The target was a J domain-containing protein from Bilateria, and the sequence used may be only one domain of it. The site was a largely helical surface that mixed charged side chains with aromatic and aliphatic ones, and the binder was an antibody Fv.

Target sequence: MERAQRLSKASTRRDYFKILGLTRGANKKDVLKAYRKLAAEYHPDRFTSEAEKREAEKKFIDITAAKEVLTDQGTSKMANI

Starting design: VH: QVQLLESGAVLARPGTSVKISCKASGFNILLFPMHWVKQRPGQGLEWIGGNDIRKRTIMYDPKFQGRVTITADTSTSTVFMELSSLRSEDTAVYYCAREYTAYFDYWGQGTLVTVSS VL: DIQMTQSPSSLSASVGDRVTITCKASQDILDYLSWYQQKPEKAPKSLIYYASKLEDGVPSRFSGSGSGTDYTLTISSLQPEDFATYYCLQAYSSLATFGGGTKVEIK

Computed backbone of the complex, before any changes:
Amino acid sequence: MERAQRLSKASTRRDYFKILGLTRGANKKDVLKAYRKLAAEYHPDRFTSEAEKREAEKKFIDITAAKEVLTDQGTSKMANI
Amino acid sequence: QVQLLESGAVLARPGTSVKISCKASGFNILLFPMHWVKQRPGQGLEWIGGNDIRKRTIMYDPKFQGRVTITADTSTSTVFMELSSLRSEDTAVYYCAREYTAYFDYWGQGTLVTVSS
Amino acid sequence: DIQMTQSPSSLSASVGDRVTITCKASQDILDYLSWYQQKPEKAPKSLIYYASKLEDGVPSRFSGSGSGTDYTLTISSLQPEDFATYYCLQAYSSLATFGGGTKVEIK
């Protein structure tokens, strides 16, 4: 049970690195730099079409979630489950 | 386009409360955290607090904790700041500001609050 | 709590001068530093974000540099419209902090 939970959490963190276009070994500075680049690219104000704006908003939410998980001060606690 | 329109100037007495509004247009306030900034006459900018409405996270500078309440009404795209137990040092211009990824890209015009006895 | 020390608090300069303003953070803020210009009785205006990225519409004579705890705003050739007060902001932490401001005055 706990080994499966640990492996599942490791896989989930790998997905977050992929969302940011990073490899698993990326540090906090790399995560923040990748996030800022993608956030600029998907800034909702860059789009005038409602459909494009909604797609940009979805992408922005996804990269923000990835950044928050990968830079969370409590990351060591999540990894210790 | 993107606009932040604040409520009008307020003249208040010490010990009372004031509630200032900031109406957002041209963007989704669920995606952009909204902040409040104080500036006393001739003084610098002081961050009061911020509200990430989507995440339901509100943060206050400790100097203001206990006297300030930041709220939002998503149906009217409006954010609010209420300051209670007003003192003379609360006389200031209060700005709302939109955050995008850790910087404030749009600002309201400011609301002058004057606290006089 | 992250403290921001901005210097100088004021300076006098002539049109054409190179102006340098600094902000020092009490800890590494990973380039989460922005610069604002404020003219009297007006709201602040964003100039630079992420330490060095120029906001759209801001003249190229403005530049930002630095990393870690030390950040600098430079105006390469001061123009009449640049006489204003400048502020840095860190928003690396959830408790954002402004620097004390730098008033740039005509000599």

Binder residues carry H: or L: for the heavy or light chain, and target residues have no prefix. Numbering is sequential along each chain and follows no antibody scheme. Every structure and outcome here was computed, and none was confirmed by experiment.

## Round 1: L:Tyr32

Here L:Tyr32→Asp raised predicted binding by a wide margin, and the variant became the running best. The tyrosine, in CDR-L1, had rested against Leu32 and Arg36 of the target. Aspartate gave up that packing for a salt bridge with Arg36, while the pose shifted and H:Lys55 stopped packing on Glu68. Pairing the arginine's positive charge with a carboxylate was probably worth more than covering it with a ring.

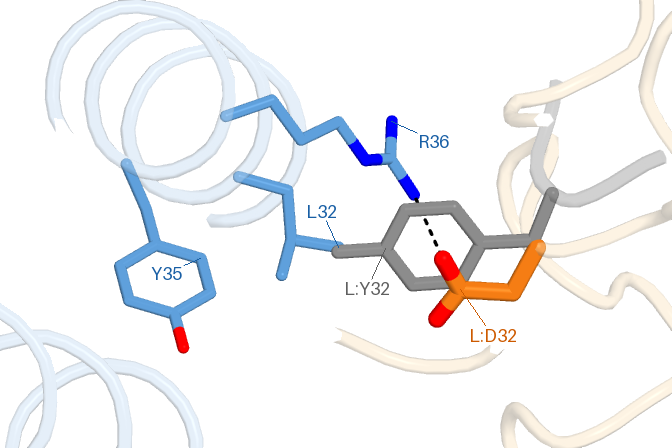
L:Tyr32→Asp is shown with the old side chain in gray, the new one in orange, and target residues Leu32, Tyr35 and Arg36 in blue. The close-ups each come from a single predicted structure, whose polar contacts are dashed; the discussion ignores those that don't recur across predictions.

## Round 2: H:Arg98 and L:Ser94

Relative to the running best, H:Arg98→Phe + L:Ser94→Pro made the predicted interaction much weaker. H:Arg98, in CDR-H3, had formed a salt bridge with Asp45, whereas L:Ser94, in CDR-L3, had only grazed Lys77 and Met78. The variant could not be placed reliably on the target. Phenylalanine cannot pair with a carboxylate and proline restricts a loop's backbone, so either swap could have contributed.

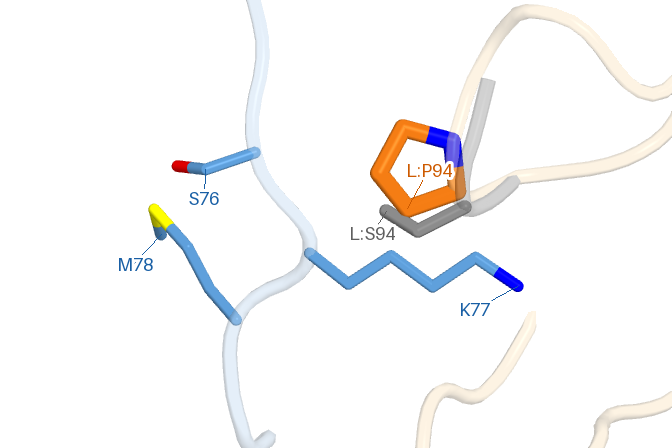
L:Ser94→Pro is overlaid on the earlier design's pose, near Ser76, Lys77 and Met78.

## Round 3: H:Thr101

Carrying H:Thr101→Ser, the binder was predicted to be weaker than the running best. This CDR-H3 threonine had packed against Tyr35 and Phe60. Serine stayed on Tyr35 and added a hydrogen bond to it but no longer reached Phe60, and L:Tyr92 lost its hydrogen bond to Lys28. Threonine's extra methyl group seemed to fill space by the aromatic rings that a new polar contact could not make up for.

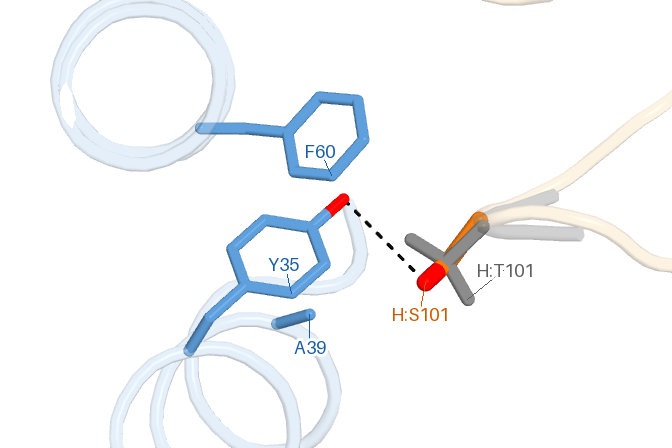
H:Thr101→Ser is shown with Tyr35, Ala39 and Phe60.

## Round 4: H:Arg98

The bottom line on H:Arg98→Gly was far poorer predicted binding. Glycine removed the side chain that had paired with Asp45, and no trustworthy pose emerged. Because this swap came alone, it showed that the modelled complex depended on the arginine, probably through its salt bridge and perhaps also through support for the shape of CDR-H3.

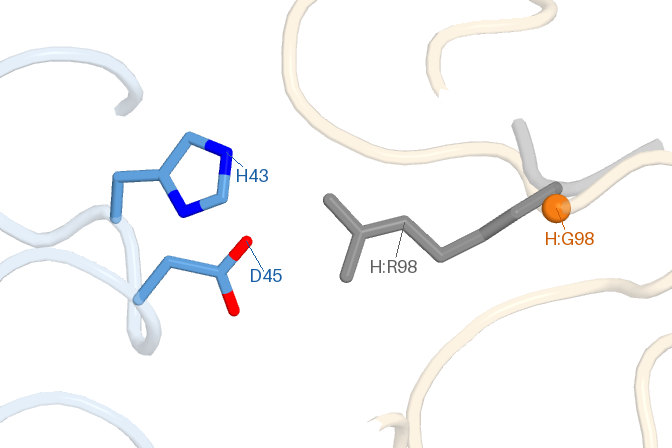
H:Arg98→Gly is overlaid on the earlier design's pose, beside His43 and Asp45.

## Round 5: L:Tyr50

L:Tyr50→Arg was flagged for a large predicted loss of affinity. The CDR-L2 tyrosine had lain against Arg36, and the new arginine did too, bringing like charges together. The pose moved: H:Leu31 and H:Phe32 met Phe60, H:Thr101 left it, H:Phe32 came off Pro44, and H:Asp52 approached the similarly charged Glu68. Losing the ring probably unsettled the fit, with repulsion adding to the cost.

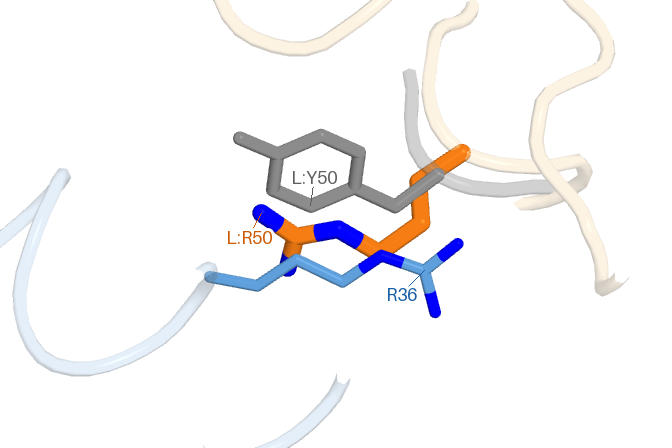
L:Tyr50→Arg is shown next to Arg36.

## Round 6: H:Asp105 and L:Asp31

Here H:Asp105→Glu + L:Asp31→Asn kept predicted binding about steady, and the running best was unchanged. In CDR-H3, the longer glutamate packed on His43 and hydrogen-bonded to it, yet remained close to the negative Asp45, as the aspartate had been. In CDR-L1, residue 31 only brushed Arg36 before and after. The swaps may each have mattered little, or they may have offset one another.

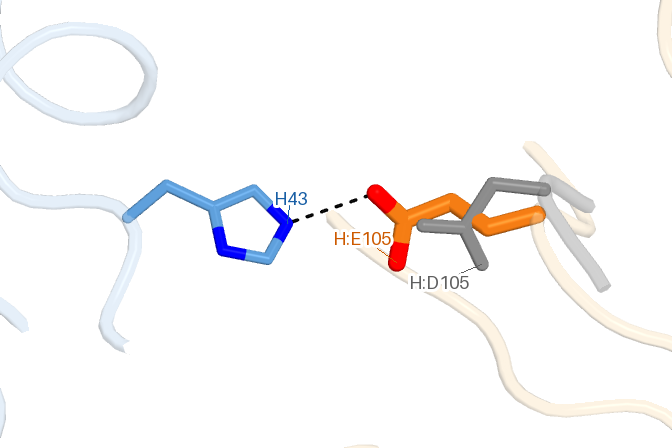
H:Asp105→Glu is shown with His43.

## Round 7: H:Thr101

Relative to the running best, H:Thr101→His made the modelled interaction far weaker. Like serine, histidine kept the contact with Tyr35 and lost the one with Phe60. The binder shifted, so that H:Tyr100 hydrogen-bonded to the backbone of Ala40, H:Lys55 packed on Glu68, and H:Asp52 came near that same acid. With both a smaller and a larger residue faring worse, this spot appeared to need something close to threonine's size and shape.

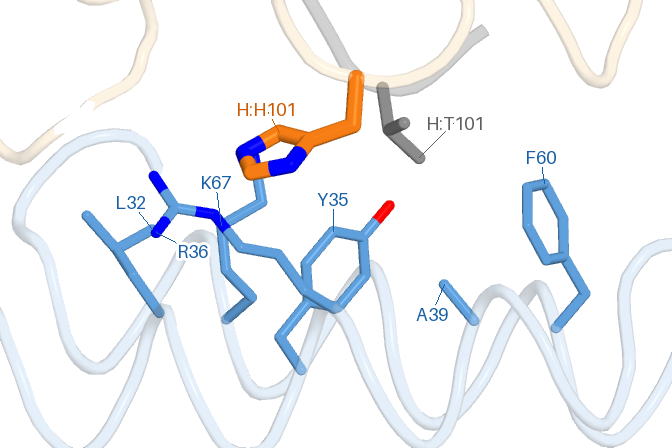
H:Thr101→His is shown among Leu32, Tyr35, Arg36, Ala39, Phe60 and Lys67.

## Round 8: L:Tyr50

Carrying L:Tyr50→Glu, the binder was expected to be weaker than the running best. Glutamate kept tyrosine's contact with Arg36 and added a salt bridge. However, the pose shifted much as in round 5, with H:Leu31 and H:Phe32 meeting Phe60, H:Thr101 leaving it, and H:Asp52 nearing Glu68. The opposite charge cost less than the like charge had, but neither matched tyrosine, which suggested that the ring helped to seat the binder.

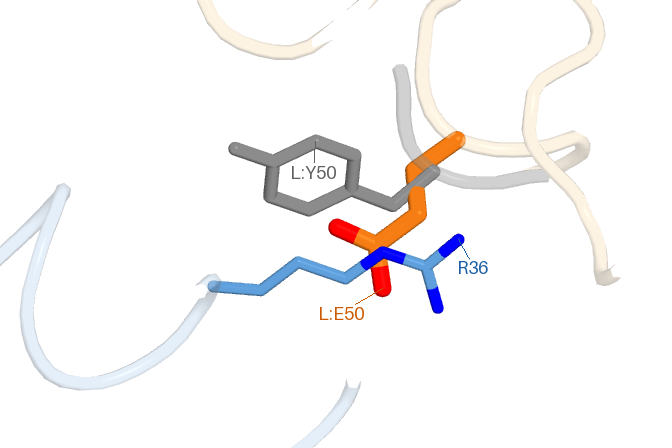
L:Tyr50→Glu is shown beside Arg36.

## Round 9: L:Leu30 and L:Asp32

For L:Leu30→Ile + L:Asp32→Glu, the upshot was poorer predicted binding. Isoleucine retained leucine's packing on Lys28 and Leu32 and its backbone hydrogen bond to Arg36, and also touched Lys29. Glutamate kept the Arg36 salt bridge and added packing on Leu32 and Arg36. As the pose moved, L:Tyr92 packed on Lys28 and H:Lys55 on Glu68, while H:Asp52 drew close to Glu68. That approach of like charges may have hurt, but the contacts did not clearly explain the loss, and neither swap could be singled out.

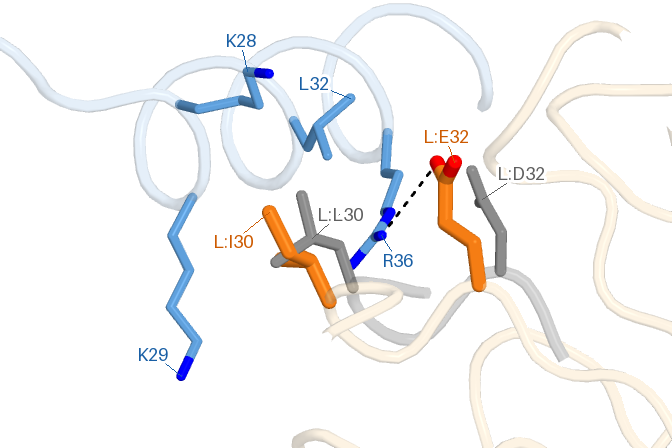
L:Leu30→Ile + L:Asp32→Glu is shown with Lys28, Lys29, Leu32 and Arg36.

## Round 10: L:Tyr92

L:Tyr92→Ile drew a flag for a predicted drop in affinity. The CDR-L3 tyrosine had hydrogen-bonded to Lys28, which isoleucine's short, nonpolar side chain cannot do. The new residue made a backbone hydrogen bond to Gln73 instead, apparently too little to replace the link to the lysine.

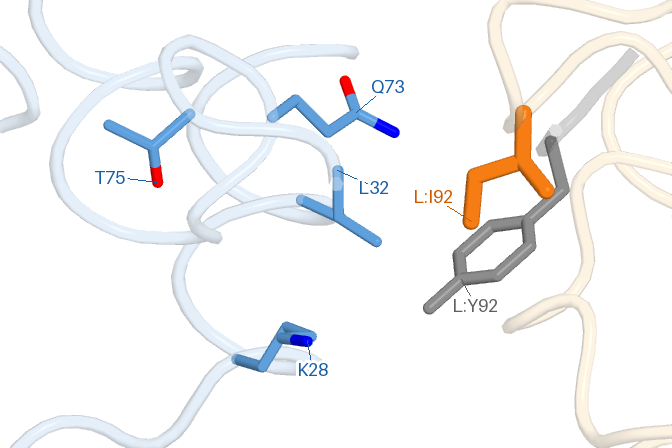
L:Tyr92→Ile is shown with Lys28, Leu32, Gln73 and Thr75.

## Round 11: H:Leu31

Here H:Leu31→Val raised predicted binding, and the variant took over as the running best. The CDR-H1 leucine had packed on Glu57 and Ile61. Valine held on to Glu57 and traded Ile61 for Phe60, while nearby H:Asn28 gained a hydrogen bond to Glu57. The shorter side chain probably let the loop settle more snugly against this helix.

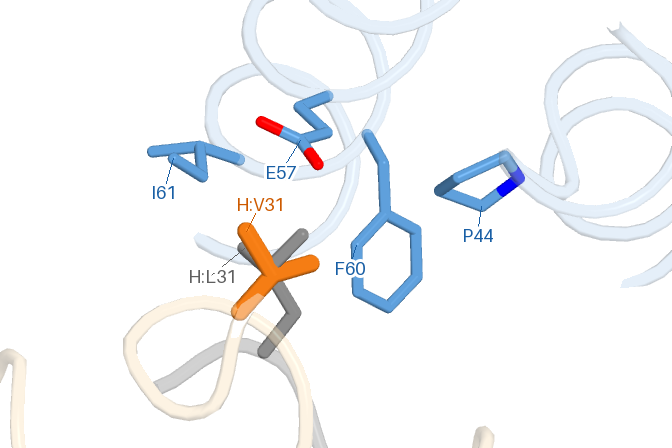
H:Leu31→Val is shown with Pro44, Glu57, Phe60 and Ile61.

## Round 12: H:Tyr100 and L:Leu30

Relative to the running best, H:Tyr100→Trp + L:Leu30→Trp made the predicted interaction stronger, and both swaps were carried forward. In CDR-H3, tryptophan lost tyrosine's hydrogen bond to the Ala39 backbone but still packed on Ala39, His43, Pro44 and Phe60. In CDR-L1, tryptophan kept leucine's contacts and extended to Lys29. Broader rings may have buried more surface, although the gain could not be assigned to either one. Isoleucine had also reached Lys29 in round 9, so that contact was no guarantee of improvement.

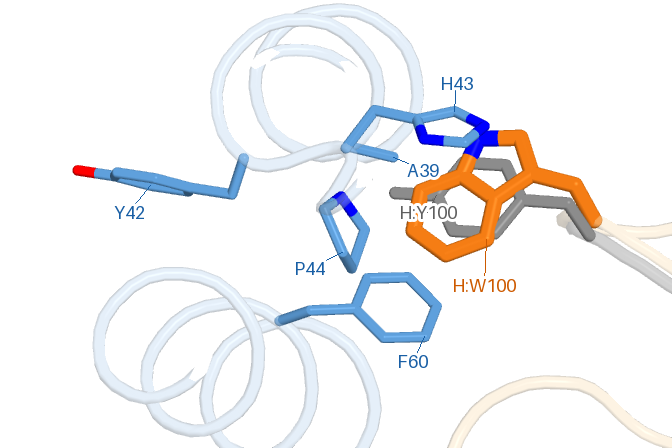
H:Tyr100→Trp is shown with Ala39, Tyr42, His43, Pro44 and Phe60.

## Round 13: H:Phe32

Carrying H:Phe32→Trp, the binder was predicted to be much weaker than the running best. The CDR-H1 phenylalanine had sat against His43, in a target loop, and the adjacent Pro44. Tryptophan touched only Pro44, and H:Asn28 lost both its hydrogen bond and its packing with Glu57. The larger ring probably fitted poorly and disturbed the rest of CDR-H1.

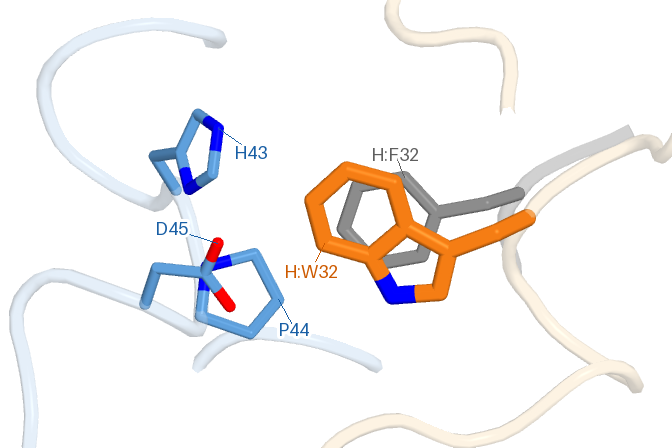
H:Phe32→Trp is shown with His43, Pro44 and Asp45.

## Round 14: H:Arg98 and H:Thr101

The bottom line on H:Arg98→Tyr + H:Thr101→Val was much poorer predicted binding. The original residues had supplied the Asp45 salt bridge and the packing on Tyr35 and Phe60, and the variant yielded no dependable pose. The same had happened whenever H:Arg98 was replaced, making its loss the likelier cause. Valine is close to threonine in shape, but its own effect remained unknown.

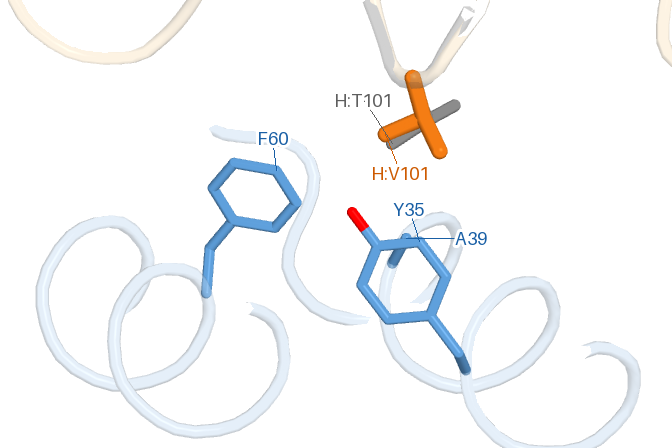
H:Thr101→Val is overlaid on the earlier design's pose, near Tyr35, Ala39 and Phe60.

## Round 15: L:Ser93

L:Ser93→Asn was flagged as making little difference to predicted affinity, and it was not kept. The CDR-L3 serine had skimmed Lys77, and asparagine skimmed Gln73 instead, while L:Tyr92 gained packing on Lys28. This position seemed too peripheral for an exchange of small polar residues to matter.

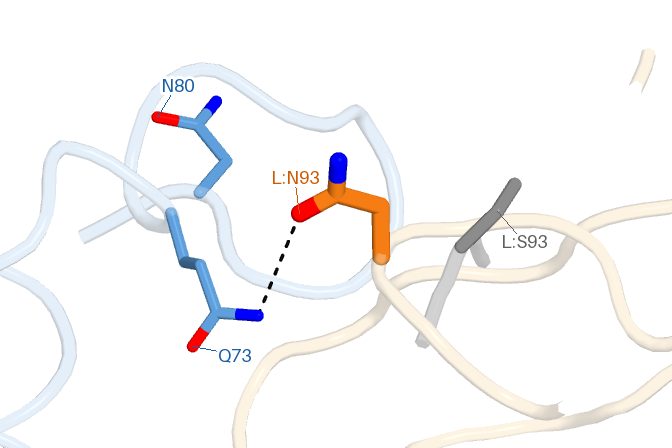
L:Ser93→Asn is shown near Gln73 and Asn80.

## The resulting design

The best design overall came from round 12 and combined L:Tyr32→Asp, H:Leu31→Val, H:Tyr100→Trp and L:Leu30→Trp. It was predicted to bind far better than the starting design, and its interface was modelled with confidence.

Final design: VH: QVQLLESGAVLARPGTSVKISCKASGFNILVFPMHWVKQRPGQGLEWIGGNDIRKRTIMYDPKFQGRVTITADTSTSTVFMELSSLRSEDTAVYYCAREWTAYFDYWGQGTLVTVSS VL: DIQMTQSPSSLSASVGDRVTITCKASQDIWDDLSWYQQKPEKAPKSLIYYASKLEDGVPSRFSGSGSGTDYTLTISSLQPEDFATYYCLQAYSSLATFGGGTKVEIK

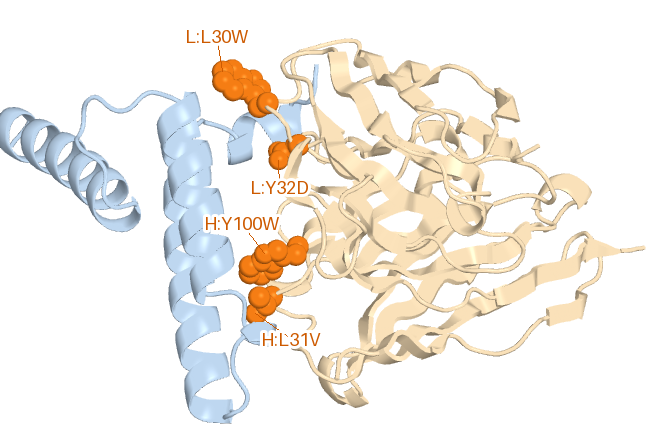
The whole final complex is shown with the target in pale blue, the binder in pale orange, and the side chains that differ from the start as orange spheres.

## What the target wanted

The predictions favored charge partners at particular positions: arginine at H:98 for Asp45, and aspartate at L:32 for Arg36. Beside Arg36 they also favored a neutral aromatic ring at L:50 over either charge.

Around Tyr35, Ala39, His43, Pro44 and Phe60, they favored packing matched in size, with valine at H:31, phenylalanine at H:32 and threonine at H:101. Tryptophans at H:100 and L:30 were favored as a pair, the latter covering Lys28, Lys29 and Leu32. Tyrosine at L:92 supplied a hydrogen bond to Lys28, and the best designs also linked H:Asn28 to Glu57.

The predictions argued against removing H:Arg98, placing a positive charge at L:50, enlarging H:32 or H:101, and trading H:Thr101's contact with Phe60 for a new polar bond. Added contacts often failed to help when the binder had to shift to make them.